User: How can a nanobody grip a largely helical surface where exposed hydrophobic side chains sit among both acids and bases? The target is a BTB domain-containing protein from Ictaluridae.

Target sequence: MNYYSYSSQLCDVIIEVEGTHFHAHRSVLCELSPYFRALFVRWNSPGQFIYTIPGVAQKIMKSIIQYGYSQRIRITRKNVQALLEAADYLLVEDIVHLCGQFLEK

Starting nanobody: QVQLQESGGGLVQPGGSLRLSCAASGLIGSRYFMSWYRQAPGKERELVATTYSGTSSTQYADSVKGRFTISRDNAKNTVSLQMNSLKPEDTAVYYCNLAELYRRSVSDYWGQGTQVTVSS

Predicted starting complex, target first:
């Protein structure tokens, strides 16, 4: 896959959560989440670079975005429920599955 | 098959209020946007307000922010648009849209539209 093209591109979108700005790539977020794909296609005004996402804690969003780049995520007893809720909300099926597996232990 | 039925359009004086309603029926998934769009004569259709099924989050076009409020009733699968302080510039056909999200696609459903006319 085009792994190196993602790392060589300048960030082109900001995700704002609880006042925190996460600089990211639209292509990565679109592949990660059907929610972001629909958001960027449908709510894309000229000059729109910042998207505020309510209902997700900043630590949780950071973990989910990082998963989009690395395909790695740390799931713990402290974060699993919040991660599951956010991943379900954003339609990140891989994280939903991983959280479910963790909870079955 | 999702079907959308709008209601609440009409003629109103500047400064007045209207409440639009959109009832959705049929098999609806759990992840979707419900939105209001509008189209004035000779202009492109524009997104006015949107809400997402999984949260109470809302977004508004700058031109209506502070005057319009979108709200959703999950029990009735209904979205409403409360339009206050109406101006002649708000005159348009208002369309309800439901955009259902899937892993690799979006299914769009549209209502027939309802006319809002703001005239002195």
């Amino acid at each position: 896959m085009n792994y190196y093209s993602y790392s060589s591109q300048l960030c082109d979108v900001i995700i704002e959560v609880e006042g925190t700005h996460f600089h990211a790539h639209r292509s990565v977020l679109c592949e990660l989440s059907p929610y972001f794909r629909a958001l960027f296609v449908r709510w894309n005004s000229p000059g729109q670079f910042i998207y505020t996402i309510p209902g997700v804690a900043q630590k949780i969003m950071k973990s989910i975005i990082q998963y989009g780049y690395s395909q790695r995520i740390r799931i713990t007893r402290k974060n699993v429920q919040a991660l599951l809720e956010a991943a379900d909300y954003l339609l990140v099926e891989d994280i939903v599955h991983l959280c479910g597996q963790f909870l079955e232990k | 098959q999702v079907q959308l039925q709008e209601s609440g359009g009409g003629l109103v004086q500047p400064g007045g209020s209207l409440r639009l309603s959109c009832a959705a029926s049929g098999l609806i998934g759990s992840r979707y946007f419900m939105s209001w769009y509008r189209q004035a004569p000779g202009k492109e259709r524009e997104l006015v307000a949107t809400t997402y099924s999984g949260t109470s989050s809302t977004q508004y076009a700058d031109s209506v922010k502070g005057r319009f409020t979108i709200s959703r009733d999950n029990a009735k699968n209904t979205v409403s648009l409360q339009m206050n302080s109406l101006k002649p510039e708000d005159t348009a056909v208002y369309y309800c849209n439901l955009a259902e999200l899937y892993r690799r696609s979006v299914s769009d459903y549209w209502g027939q539209g309802t006319q809002v006319t703001v005239s002195s």

Reply: It has to cover nonpolar surface without burying charges that lack partners. Every structure and binding effect described here comes from computation, not measurement. Residues are numbered sequentially along each chain, without an antibody scheme.

User: The first round mutates binder arginine 31 to histidine and aspartate 108 to tryptophan. What happens?

Reply: Arg31 in CDR1 forms a salt bridge with target Asp88, and Asp108 in CDR3 forms one with target Arg42. The modelled interaction gets stronger, and both mutations carry forward. His31 keeps a hydrogen bond to Asp88's backbone, while Trp108 lies against target Ala38, Val41 and Arg42. Added packing may outweigh the lost salt bridges, though neither mutation can be credited alone.

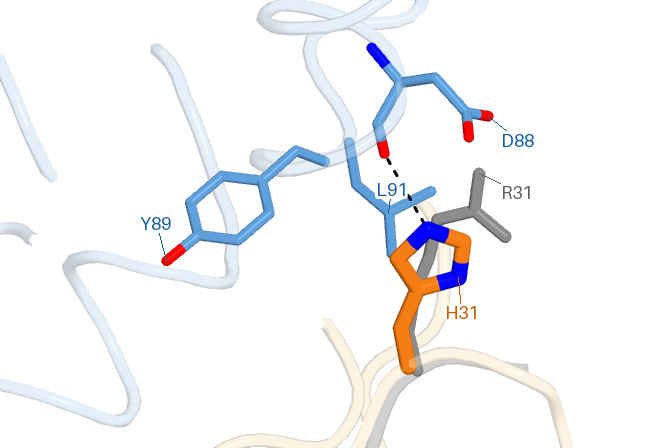
Arginine 31 to histidine, with the old side chain gray, the new one orange, and target Asp88, Tyr89 and Leu91 blue. In every panel, a dashed line is a polar contact in that particular model; a bond that most other predictions lack is treated as absent in the text.

User: What about binder phenylalanine 33 to tyrosine?

Reply: This CDR1 ring nestles against target Tyr35, Ala38 and Arg42. The modelled interaction gets much weaker, so Phe33 stays. No reliable pose emerges; perhaps the site cannot accommodate an added hydroxyl.

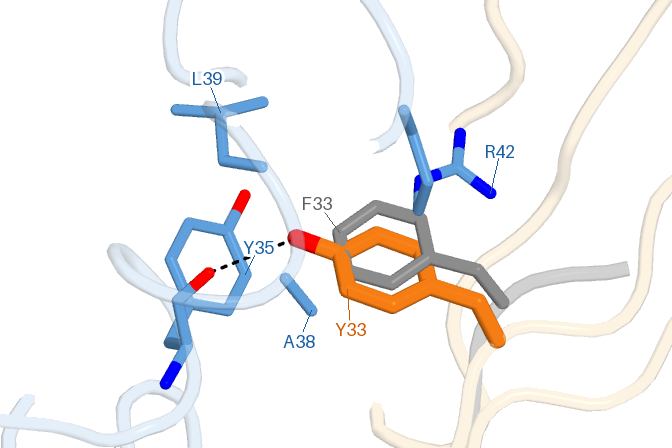
Phenylalanine 33 to tyrosine, with target Tyr35, Ala38, Leu39 and Arg42.

User: And phenylalanine 33 to tyrosine together with glycine 54 to asparagine?

Reply: Unlike Phe33, binder Gly54 in CDR2 has no consistent target contact. The modelled interaction is again much weaker than in the best design so far, and the placement is uncertain. Tyrosine alone could account for that, and asparagine offers no rescue.

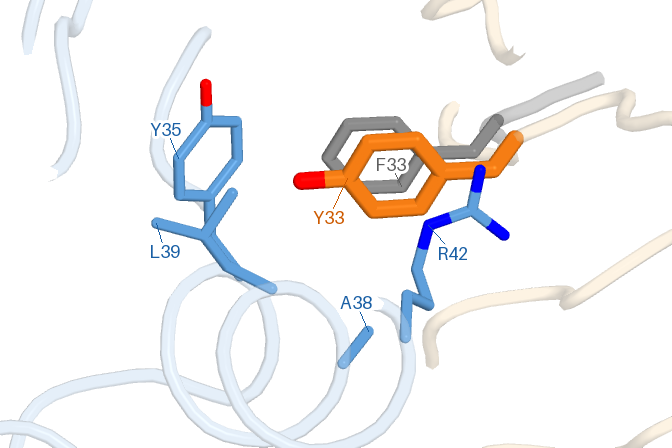
Phenylalanine 33 to tyrosine, beside target Tyr35, Ala38 and Arg42.

User: How does binder tyrosine 102 to leucine fare?

Reply: Tyr102 in CDR3 only grazes target Pro34 and Leu91. The modelled interaction is essentially unchanged, and tyrosine stays. Leucine brushes the same residues and target Arg37, suggesting a peripheral position.

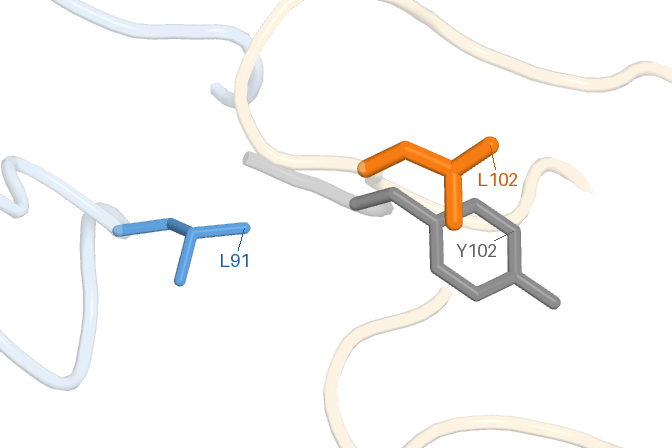
Tyrosine 102 to leucine, with target Leu91.

User: What does binder phenylalanine 33 to glutamate do?

Reply: It replaces the ring lying against target Tyr35, Ala38 and Arg42. The modelled interaction gets far weaker, and the mutation is dropped. There is no dependable pose, but a possible charge pair with Arg42 apparently cannot replace nonpolar packing.

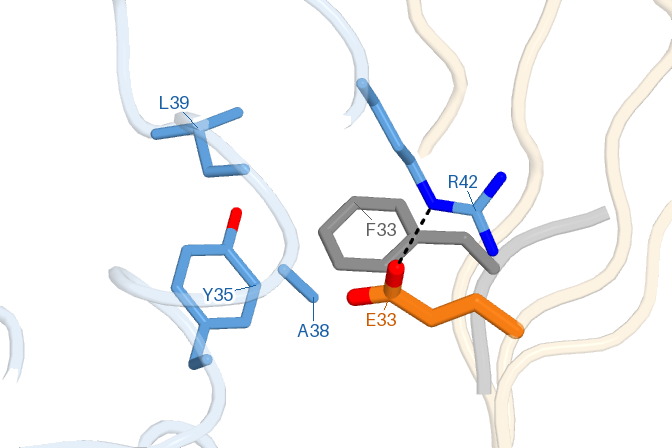
Phenylalanine 33 to glutamate, with target Tyr35, Ala38 and Arg42.

User: And binder glycine 54 to arginine?

Reply: Gly54 has no side chain and no lasting target contact. With arginine the modelled interaction gets stronger, making this the best design so far. Arg54 forms a salt bridge with target Asp88 and rests against target Tyr89. Its long, positively charged side chain probably suits an acid beside an aromatic ring.

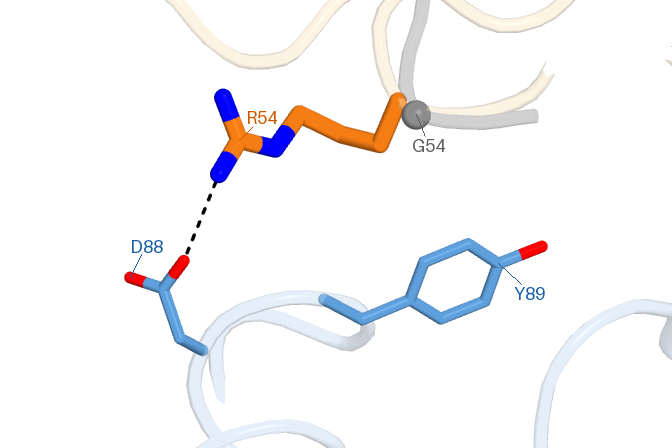
Glycine 54 to arginine, with target Asp88 and Tyr89.

User: What follows from binder alanine 99 to isoleucine?

Reply: Ala99 in CDR3 makes no consistent contact. The modelled interaction gets weaker, so alanine remains. Ile99 reaches target Arg42, but binder Trp108 loses its packing against target Ala38 and Arg42. The extra bulk may displace a more useful neighbour.

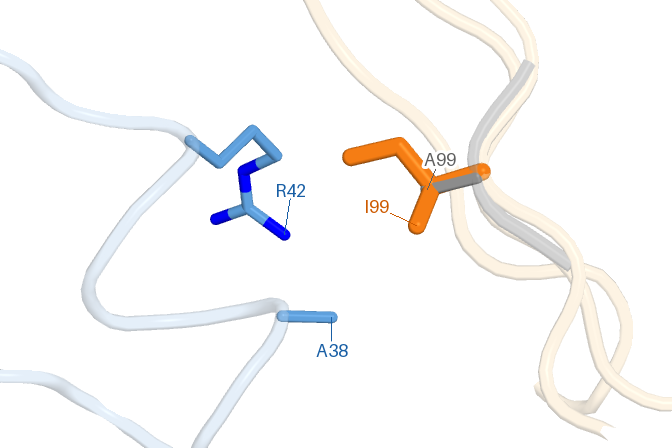
Alanine 99 to isoleucine, with target Ala38 and Arg42.

User: The next round pairs binder phenylalanine 33 to alanine with arginine 104 to glutamine. What is the result?

Reply: Phe33 meets target Tyr35, Ala38 and Arg42, while Arg104 in CDR3 forms a salt bridge with target Glu31. The modelled interaction gets much weaker, and neither mutation is kept. No trustworthy pose results. Losing the ring, the charge or both could be responsible.

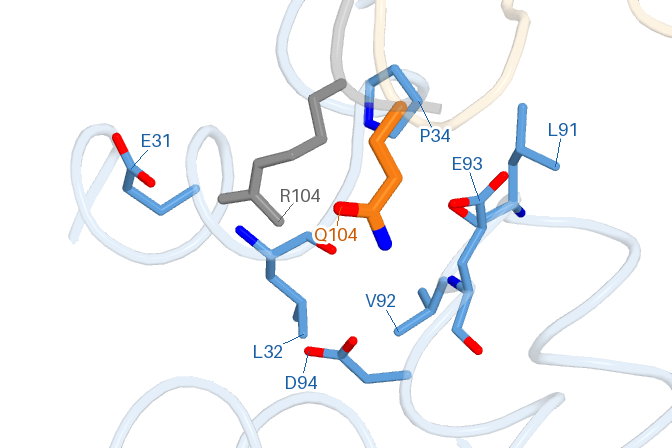
Arginine 104 to glutamine, overlaid on the earlier design's pose, with target Glu31, Pro34, Glu93 and Asp94.

User: What about binder arginine 54 to tryptophan with serine 105 to lysine?

Reply: Arg54 engages target Asp88 and Tyr89; Ser105 in CDR3 skims target Pro34 and Arg37. A much weaker modelled interaction rules the pair out, and the pose is unresolved. Tryptophan cannot form the salt bridge and lysine might repel Arg37, but their effects are not separated.

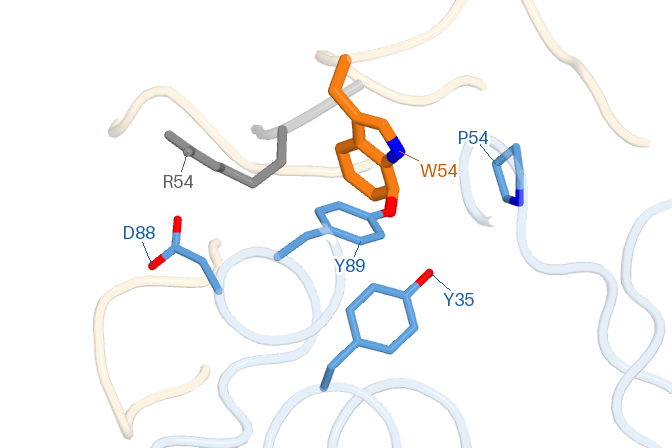
Arginine 54 to tryptophan, with target Tyr35, Pro54, Asp88 and Tyr89.

User: And binder leucine 101 to valine with tyrosine 102 to histidine?

Reply: Leu101 in CDR3 sits against target Pro34 and Tyr35, with Tyr102 at the fringe. The modelled interaction gets much weaker, so both are discarded. Val101 keeps Pro34 but loses Tyr35, and His102 remains marginal. Valine's shorter reach is a plausible cause, though it is not isolated.

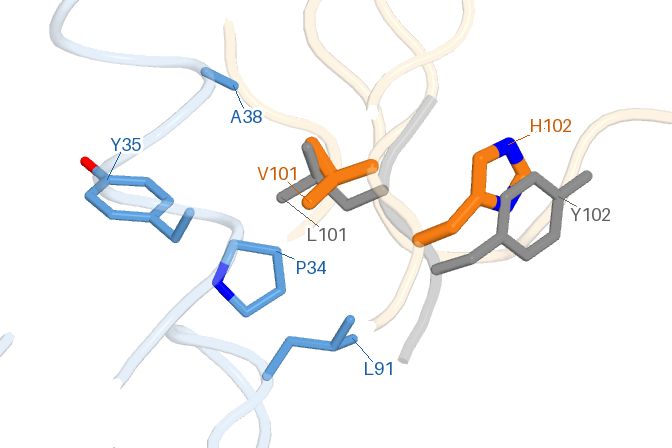
Leucine 101 to valine and tyrosine 102 to histidine, with target Pro34, Tyr35 and Leu91.

User: How about binder tyrosine 102 to methionine with valine 106 to leucine?

Reply: Tyr102 grazes target Pro34 and Leu91, and Val106, also in CDR3, contacts target Pro34 and Ala38. The modelled interaction gets weaker, and the pair is dropped. Met102 hardly engages, Leu106 loses Pro34, and binder Trp108 loses Ala38. Crowding along the helix may contribute.

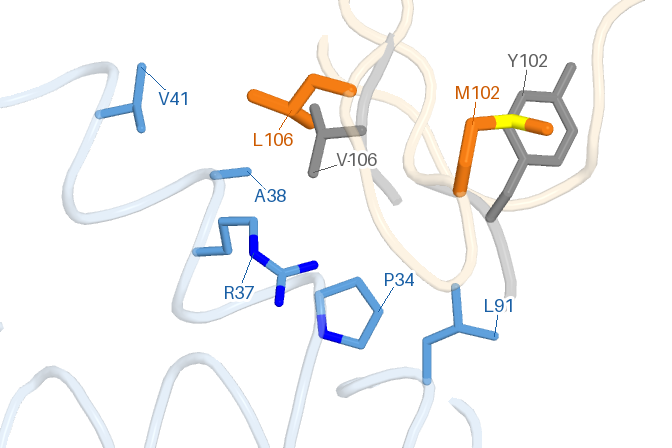
Valine 106 to leucine and tyrosine 102 to methionine, with target Pro34, Arg37, Ala38 and Leu91.

User: What happens with binder tyrosine 52 to leucine and threonine 55 to aspartate?

Reply: Both CDR2 residues lean on target Tyr89; Tyr52 also hydrogen-bonds to its backbone and contacts target Tyr35. The modelled interaction becomes far weaker, and neither carries forward. Without a reliable pose, the lost aromatic ring and a new acid near target Asp88 are only candidate explanations.

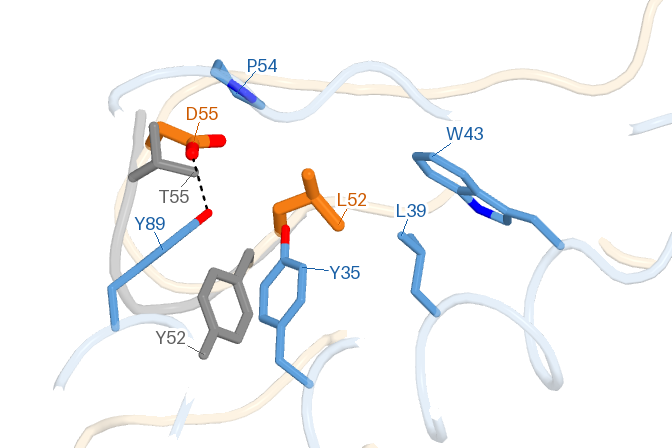
Tyrosine 52 to leucine and threonine 55 to aspartate, with target Tyr35 and Tyr89.

User: And binder histidine 31 to tyrosine with tryptophan 108 to asparagine?

Reply: His31 contacts target Asp88 and Leu91, and Trp108 covers target Ala38, Val41 and Arg42. The modelled interaction gets much weaker, so His31 and Trp108 stay. Tyr31 retains similar partners, whereas Asn108 merely brushes Arg42. That points toward lost tryptophan packing without proving it.

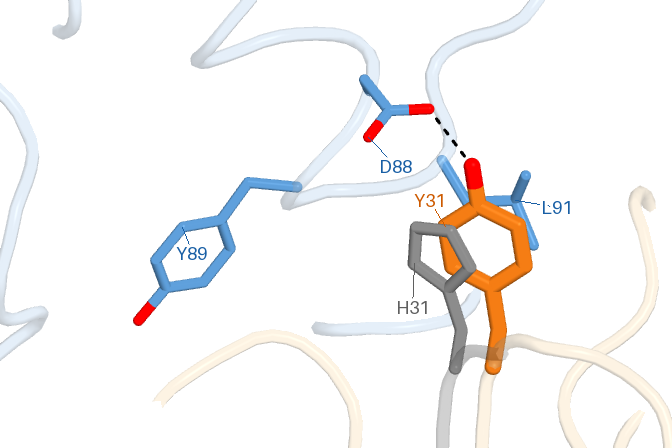
Histidine 31 to tyrosine, with target Asp88, Tyr89 and Leu91.

User: What about binder threonine 55 to glycine with threonine 58 to proline?

Reply: In CDR2, Thr55 rests on target Tyr89, while Thr58 has no regular partner. The modelled interaction gets stronger, and both mutations join the best design so far. Neither new residue makes substantial contact, but binder Gln59 gains a hydrogen bond to target Thr52's backbone and packing against target Pro54. Glycine's flexibility and proline's rigidity may together reshape the loop.

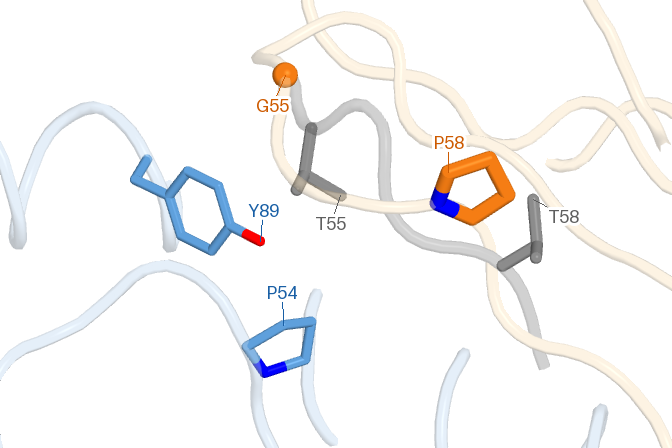
Threonine 55 to glycine and threonine 58 to proline, with target Pro54 and Tyr89.

User: How does binder tyrosine 102 to arginine compare?

Reply: Tyr102 still only skims target Pro34 and Leu91. The modelled interaction stays about the same, and tyrosine is retained. Arginine touches them just as lightly, again consistent with a peripheral position.

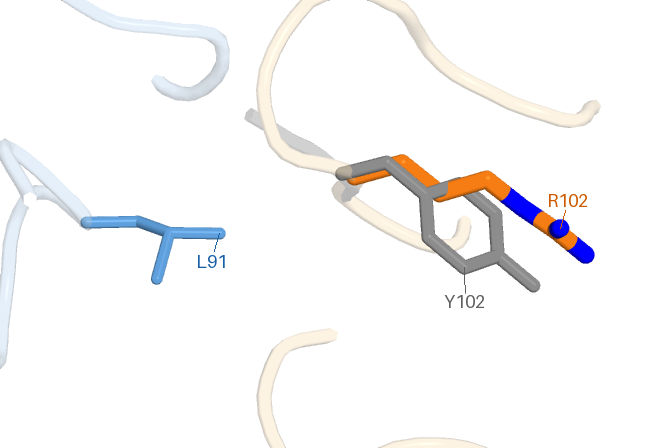
Tyrosine 102 to arginine, with target Leu91.

User: And binder arginine 54 to lysine?

Reply: Arg54 pairs with target Asp88 and lies against target Tyr89. The modelled interaction holds about level, so arginine stays. Lysine reproduces both contacts, suggesting that either long, positive side chain serves.

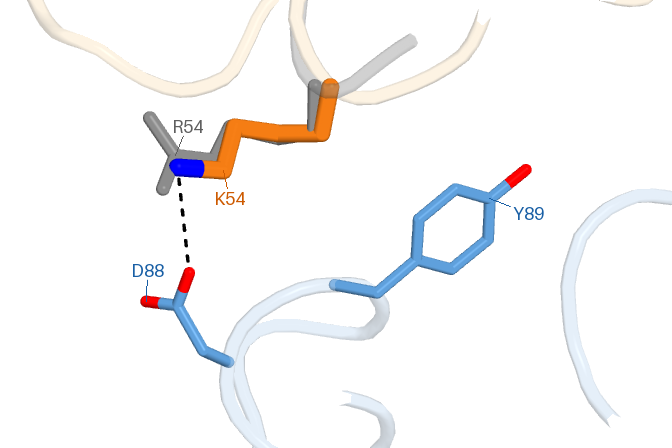
Arginine 54 to lysine, with target Asp88 and Tyr89.

User: What does binder leucine 101 to isoleucine do?

Reply: Leu101 fits against target Pro34 and Tyr35. The modelled interaction gets much weaker, and leucine remains. Ile101 contacts target Pro34, Ala38 and Leu91 but misses Tyr35, and binder Thr50 loses its hydrogen bond to target Arg42. Like valine, isoleucine branches next to the backbone, a shape that probably fits poorly here.

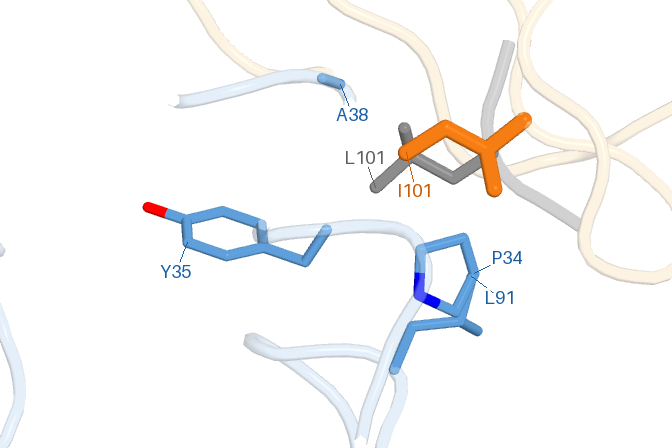
Leucine 101 to isoleucine, with target Pro34, Tyr35, Ala38 and Leu91.

User: Which design is best overall?

Reply: It carries His31, Arg54, Gly55, Pro58 and Trp108. Its modelled interaction is much stronger than the starting nanobody's, and its interface is confidently predicted.

Final sequence: QVQLQESGGGLVQPGGSLRLSCAASGLIGSHYFMSWYRQAPGKERELVATTYSRGSSPQYADSVKGRFTISRDNAKNTVSLQMNSLKPEDTAVYYCNLAELYRRSVSWYWGQGTQVTVSS

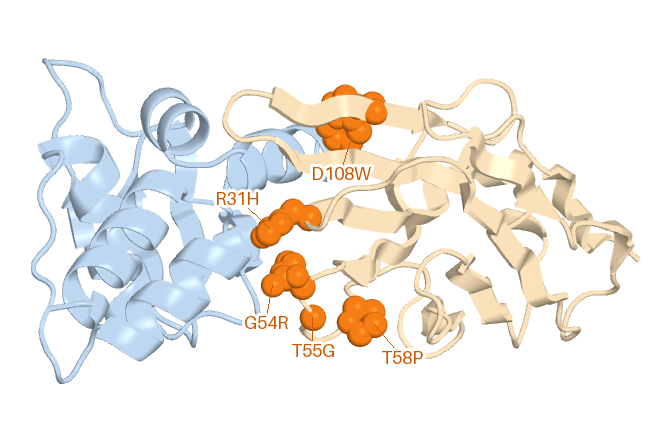
The final complex, with the target pale blue, the binder pale orange and the mutated side chains as orange spheres.

User: What does this target want from a binder?

Reply: The predictions favor closely fitted nonpolar side chains along the target helix from Pro34 to Arg42, supplied by binder Phe33, Leu101, Val106 and Trp108. Binder Tyr52 adds an aromatic ring against target Tyr35 and Tyr89.

Around that core, they favor binder His31 and a long, positive residue at 54 near target Asp88. Binder Arg103 pairs with target Glu93 and Asp94, and binder Arg104 with target Glu31, though neither is tested alone. Binder Gly55 and Pro58 help as a pair, while position 102 tolerates leucine or arginine.

In the binder, the predictions disfavor a hydroxyl or acid at 33, branching next to the backbone at 101, and extra bulk at 99 that may unseat Trp108.